A tryptophan sat on a helix of our target, with other aromatic rings around it and a glutamate one turn away. That target was the 4'-phosphopantetheinyl transferase from Pricia, and its partner was an 84-residue minibinder. Every structure and binding effect you will meet here was computed, and none was measured.

The target's sequence was: MTLLPENEVQLWYFKVDEFLKDVESYANLLSLKETARADSFKFDKDRTVYILARGLLRILSGRYLNKIPKKIKFDYGEYGKPGYKFQNPIAFNISHSGNMIVMAFARNCEIGVDIEKIKDDFDVIDIAHHFFSPDEIQTLKALPEQEQVYGFYRCWTRKESFIKAKGSGLSFPLTSFSVSLDVDYAELLRTDWDSTEKKEWQLFTFTTTKDYLGALSVKGNVESIRQMKWHGS

The binder started as: LDFSRHTPEQVIEALFQMTLRAALRRFPAGYVKTQKRLNQIVKDLRALQARLRADKGATKDEIEAEFEKFLSENLGLSIEDLAD

Predicted complex (target, then binder):
Amino acid sequence: MTLLPENEVQLWYFKVDEFLKDVESYANLLSLKETARADSFKFDKDRTVYILARGLLRILSGRYLNKIPKKIKFDYGEYGKPGYKFQNPIAFNISHSGNMIVMAFARNCEIGVDIEKIKDDFDVIDIAHHFFSPDEIQTLKALPEQEQVYGFYRCWTRKESFIKAKGSGLSFPLTSFSVSLDVDYAELLRTDWDSTEKKEWQLFTFTTTKDYLGALSVKGNVESIRQMKWHGS
Amino acid sequence: LDFSRHTPEQVIEALFQMTLRAALRRFPAGYVKTQKRLNQIVKDLRALQARLRADKGATKDEIEAEFEKFLSENLGLSIEDLAD
């Protein structure tokens, strides 16, 4: 029946290094097109992550849709965002970084998810000038120096999850909107193209394991987020 | 990726932003061609963008070829890899 209640986001996380010996079994779930795509990656690490992500996506989609994983058909938006090729109430989005894959599923909404491995070996303020709006940069600079790396990733993941949720990606200006940088509170603060649009979106921050930070953006009515670890089978 | 409805300027901006996002995620990911520090990669990417914008005769195919080269040499990626 339904494993996915109305107004609930189900968020799965998956540690890549726990499934390295299972790559072939996940590969057997892929379509011919996905198999060809996997074989086109230059590096084995990228191939492995792709196979595990697409295999798991098919497994979880099969459970939610009550369909055979290998038979599920996907299409892709103008900018590459995957979706189901058939009309249905379930939306999803996926993201990966480092050793982590995440997948979010929800009903009757637009959804985007981003996960990032936190790195502190670069100048976050300098990089922020290339990605963030002026008001976000001002807020980031006002944080104590030792908090700026995490502030950077809160801003980054929140912005990325929103871009992905909109699916309009390729030319969508990162400076045309702002997100909050608060530790426990995620919010869309400003949307230049339509100042009322920010009220239609809910943003959330989550963690999976130490050193990872994630965000969700949802256009719809979300009352809860259920976070689950994928253990296999 | 489908740029059929985009102007050359829109392609430059889109590929710049997608490459910038990809650079953050991969550096320092241990990929052989990414020995440059992230800040240097970003500086070089902005220089590429500026050069392509100054070349008013550049076609979309030429723009894509330049980004393909940049992605391959610095991040171990193709333009196809930028699609999510």

That tryptophan was W156, and the glutamate was E160. Each trial changed the binder and was compared with the best design so far, which I'll call the baseline. Throughout, the residues being changed belong to the binder, and the partners they touch belong to the target.

Trial 1 combined M18H, E80K and A83V. M18, in helix 1, rested on the target's L170, while the loop residues E80 and A83 only grazed R37 and the Y79–G80 pair, respectively. Predicted binding was about on par with the baseline, which stayed. The binder resettled, with H18 hydrogen-bonding to the backbone of L170, K80 to that of R37, and V83 lying against G80 and L170. Contacts with Y79 were lost, so gains and losses may have cancelled.

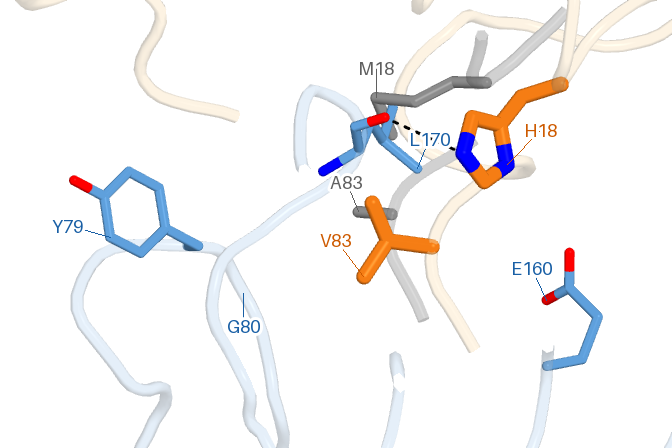
A83V and M18H are shown near the target's Y79, G80 and L170, with old side chains gray, new ones orange and target residues blue. Throughout, dashed lines are the polar contacts of just the one model drawn; only those that persist from model to model count as bonds in the text.

Trial 2 made G76V, at a loop glycine that hardly reached the target's K42 and F43. When it was modeled, the complex was greatly stabilized, and this became the baseline. Valine lay against both residues. It probably supplied nonpolar surface where glycine had none, and it may also have stiffened the loop.

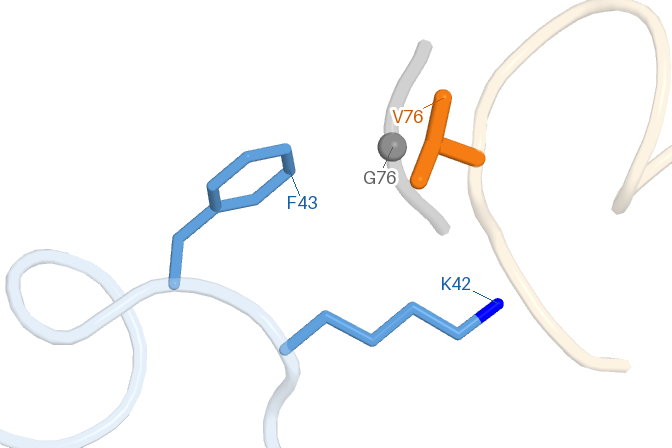
G76V is shown with the target's K42 and F43.

Trial 3 returned to helix 1 with M18Q, where methionine now just brushed the target's Y79. This variant's predicted binding was much weaker than the baseline's. Glutamine touched L170, the binder shifted, and its N-terminal loop lost contacts with E78 and Y79. That rearrangement may have been costly, though histidine had been tolerated here alongside other changes, so polarity alone is a poor explanation.

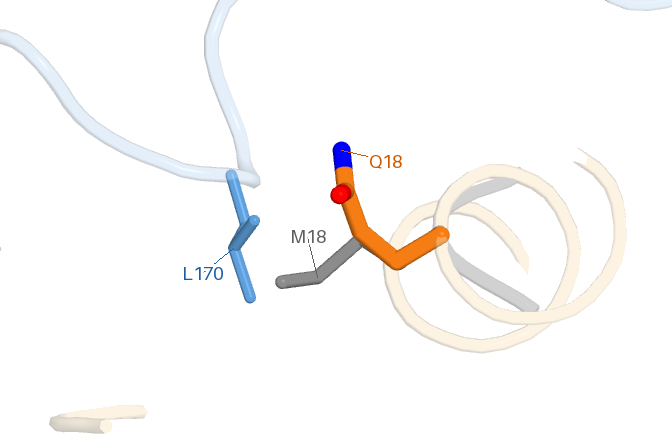
M18Q is shown beside the target's L170, with the old binder overlaid on the new pose.

Trial 4 brought together R21Y, Q35K and R46N. R21, in helix 1, lay against the target's W156, I163 and L174 and formed a salt bridge with E160. In helix 2, Q35 touched I127 and hydrogen-bonded to D126 and the D123 backbone, while R46 barely met H130. The computed change in binding was a large decrease. Tyrosine hydrogen-bonded to D114 and E116 but could not replace the salt bridge, K35 lost the glutamine's bonds, and N46 remained marginal. Either loss could have mattered.

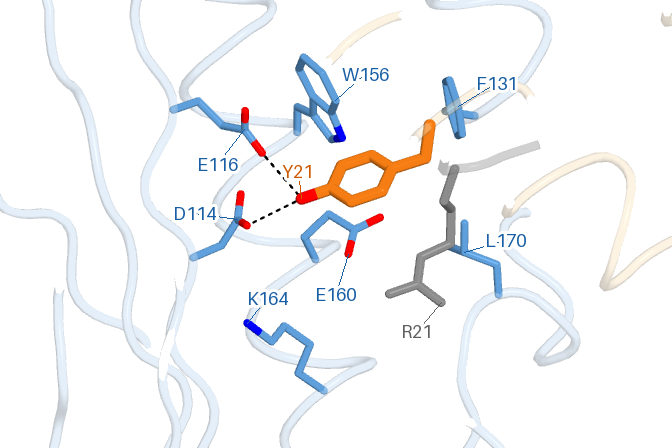
R21Y is shown among the target's D114, E116, W156 and E160.

Trial 5 tried L20V, R21W and N39H. L20, next to R21 on helix 1, leaned on the target's F131, and N39, in helix 2, hydrogen-bonded to D126 and H130. With these substitutions, recognition of the target was expected to deteriorate sharply. V20 still reached F131, and W21 met F131, W156 and E160, but the salt bridge and the asparagine's bonds were gone. Aromatic bulk apparently did not repay those polar losses.

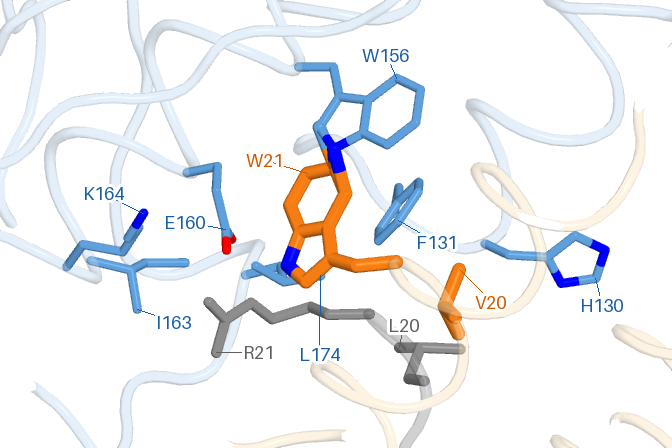
R21W and L20V are shown with the target's F131, W156 and E160.

Trial 6 involved F3Y, R5S and E13Q. In the N-terminal loop, F3 rested on the target's Y79 and R5 skimmed E78, while E13, in helix 1, lightly touched the stretch from L170 to P173. Against the baseline, its predicted binding was judged far worse. Neither Y3 nor Q13 held a steady contact, and S5 stayed peripheral. Losing the ring contact with Y79 was a plausible cause, though it was not isolated.

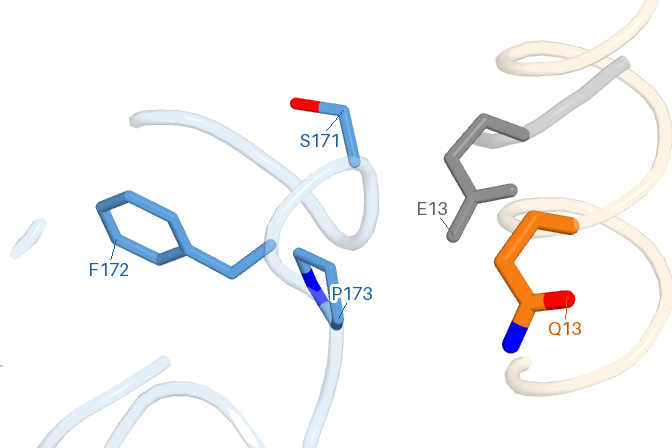
E13Q is shown near the target's S171, F172 and P173.

Trial 7 joined L20V to Y31F and A83G. Besides L20 on F131, this concerned two loop residues: Y31, which lay on the target's F43 and hydrogen-bonded to D46, and A83, which sat against G80. The binder was predicted to hold far more loosely. V20 and F31 kept their nonpolar partners, but removing the hydroxyl removed the bond to D46, and glycine let go of G80. The binder also moved, losing contacts with E78 and Y79, so several small losses may have added up.

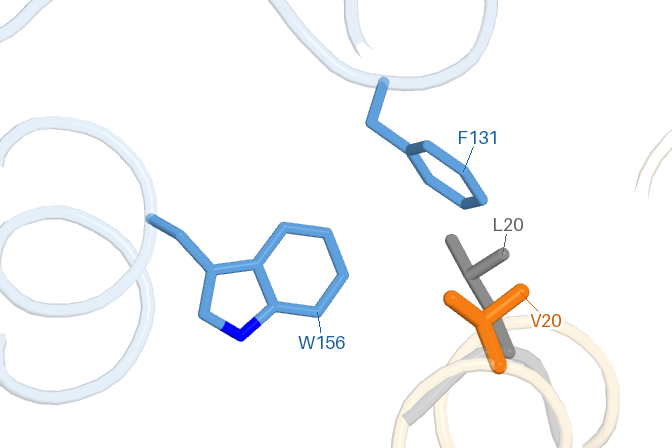
L20V is shown with the target's F131 and W156, with the old binder overlaid on the new pose.

Trial 8 made Q17E alone, where a helix 1 glutamine rested on the target's P173. In the model, the complex was essentially unaffected, and the baseline stood. Glutamate kept the same contact, which suggests that it depended more on shape than on charge.

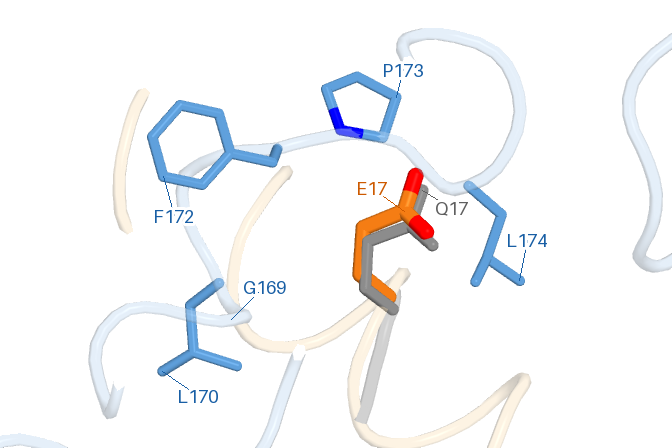
Q17E is shown beside the target's F172, P173 and L174.

Trial 9 combined L20M, L38I and E80Q. L20 touched F131, L38 in helix 2 touched the target's I127, and E80 now formed a salt bridge with R37. Binding for this variant was computed to be weaker. Methionine reached H130 as well as F131, but I38 drew back from I127, and neutral Q80 touched R37 without the salt bridge. The extra reach seemingly failed to offset what was lost.

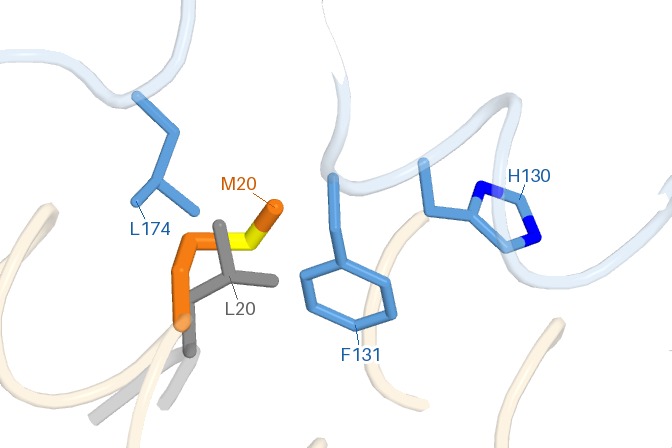
L20M is shown with the target's H130, F131 and L174.

Trial 10 made E13D, R21K and L24V, all in helix 1. E13 was peripheral, R21 paired with the target's E160, and L24 nestled among F131, F152 and W156. The predicted effect was a steep fall in binding. D13 had no steady partner. Lysine kept the salt bridge but lost I163 and L174, while valine kept W156 and traded F131 and F152 for K119, F122 and I127. Retaining the charge was apparently not enough when these side chains changed shape.

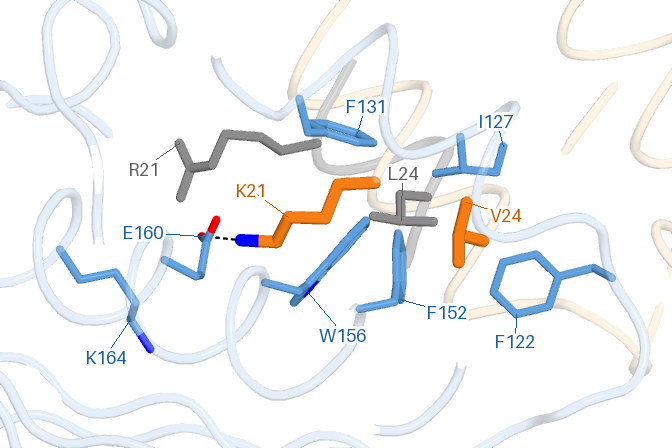
R21K and L24V are shown among the target's F122, I127, F131, W156 and E160.

Trial 11 tested L20K by itself, replacing the leucine that leaned on the target's F131. Recognition of the target was predicted to decline. Lysine still touched F131 and added a hydrogen bond to the H130 backbone, so the contacts did not explain the drop. Partly burying a charge may have carried a cost.

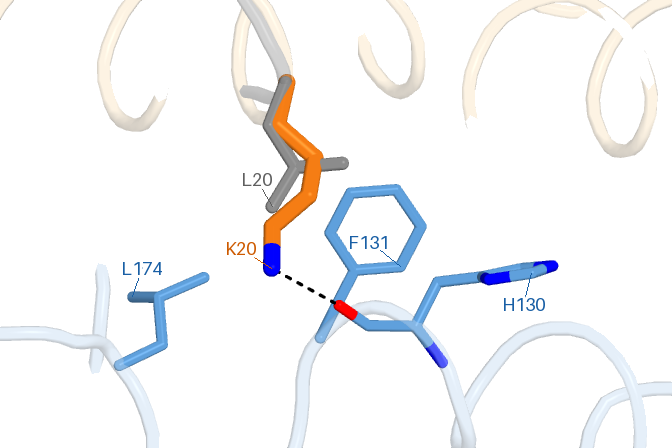
L20K is shown with the target's H130, F131 and L174.

Trial 12 made Q35E, at the helix 2 glutamine that bonded to the target's D123 and D126. Its computed binding was judged much worse than the baseline's. Glutamate made no steady contact. It lacks the amide's hydrogen-bond donor and was probably repelled by those aspartates. Since lysine had lost the same bonds, the neutral amide seemed the best match.

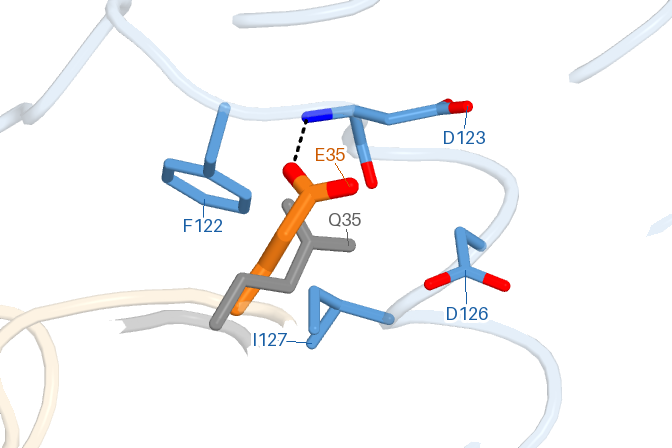
Q35E is shown near the target's D123, D126 and I127.

Trial 13 made L20A, again at the leucine against the target's F131. The binder was predicted to be looser than the baseline. Alanine still touched the ring, but presumably covered less of it.

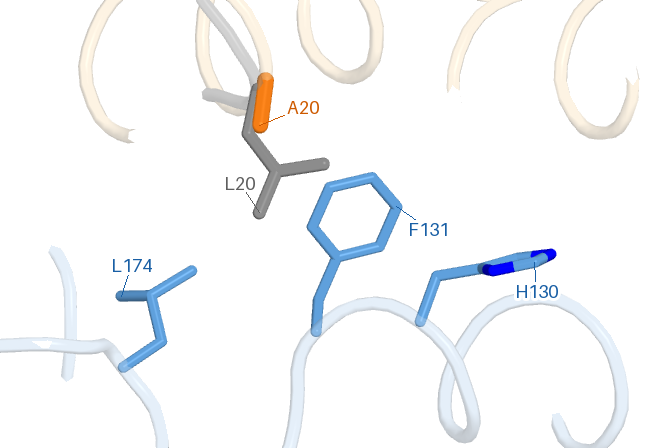
L20A is shown with the target's H130, F131 and L174.

Trial 14 combined D2N, L20K and P28L. D2, in the N-terminal loop, made a backbone-to-backbone hydrogen bond with the target's E78, L20 lay on F131, and P28, in helix 1, scarcely reached K119 and Y153. When these were modeled, the complex was stabilized, and this became the baseline. N2 kept the backbone bond, K20 again bonded to the H130 backbone, and L28 settled against F122, Y153 and W156. Because L20K alone had been unfavorable, leucine filling that aromatic patch is a reasonable explanation, but P28L was never tested by itself.

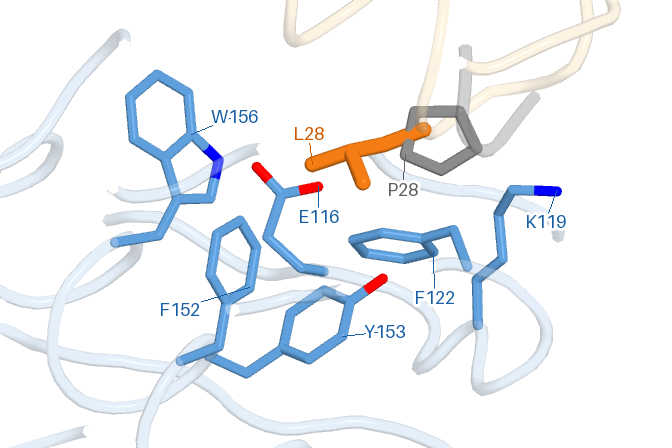
P28L is shown among the target's K119, F122, Y153 and W156.

Trial 15 made D84E at the binder's C-terminus, which only skirted the target's G80, P82 and K164. This variant's predicted binding roughly matched the baseline's, and it was not kept. Glutamate remained on the fringe, near P82, I94 and K164, so its extra length probably bought little.

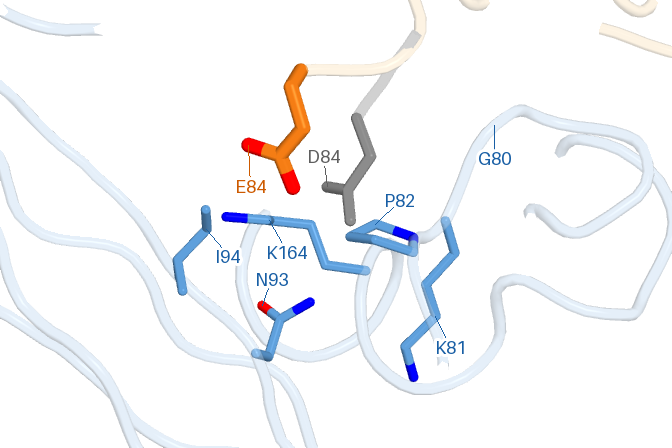
D84E is shown near the target's G80, P82, I94 and K164.

Trial 16 tried R25N, D81E and A83W. R25, in helix 1, formed a salt bridge with the target's E160, D81 in the C-terminal loop formed one with R37, and A83 touched G80. The calculation showed no clear change in binding, and the baseline stayed. N25 hydrogen-bonded to W156 and E160, and W83 spread across the target's G80, K81, P82, K164 and L170. However, both E81 and the binder's E80 were left without salt bridges to R37, so the new surface may simply have balanced the lost charge pairs.

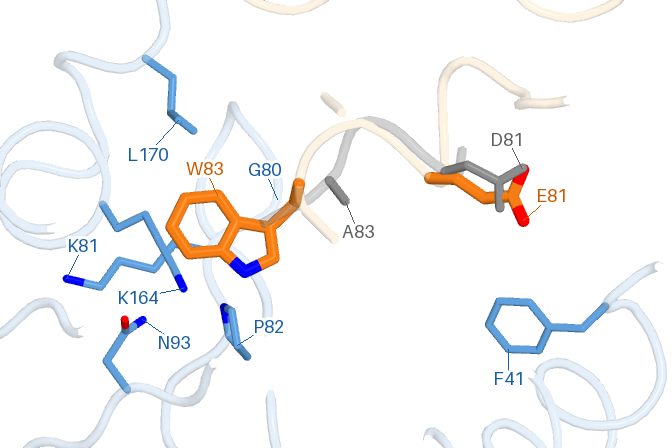
A83W and D81E are shown with the target's F41, G80, K81, P82, K164 and L170.

The best design was therefore the one from trial 14, carrying G76V, D2N, L20K and P28L. It was predicted to bind far better than the start, and its modeled interface was confident.

Its sequence was: LNFSRHTPEQVIEALFQMTKRAALRRFLAGYVKTQKRLNQIVKDLRALQARLRADKGATKDEIEAEFEKFLSENLVLSIEDLAD

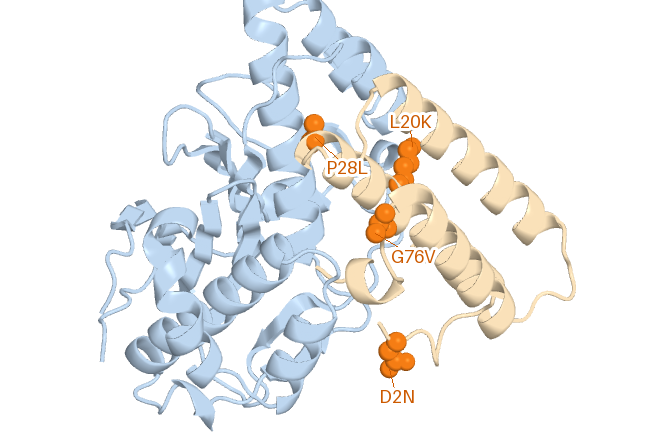
The whole final complex is shown with the target pale blue, the binder pale orange and the side chains that differ from the start as orange spheres.

So what did this target want? The predictions favored nonpolar side chains where the binder had left surface uncovered: valine at 76 beside the target's K42 and F43 and, less certainly, leucine at 28 against F122, Y153 and W156. At the center, they favored the binder's R21, reaching across W156 to pair with E160, and L24 among the aromatic rings, although both were changed only in combinations. Position 20 preferred leucine in single substitutions, even though the best design carried lysine.

Around that center, the models favored a neutral amide at 35 facing the target's D123 and D126, and methionine over glutamine at 18. Combined changes also argued for keeping the binder's N39 for D126 and H130, Y31 for F43 and D46, and F3 for Y79. Positions 17 and 84 tolerated conservative swaps. The predictions advised against putting an acid beside the target's aspartates, shrinking side chains that cover its rings, and trading well-placed polar bonds for bulk at the center of the site.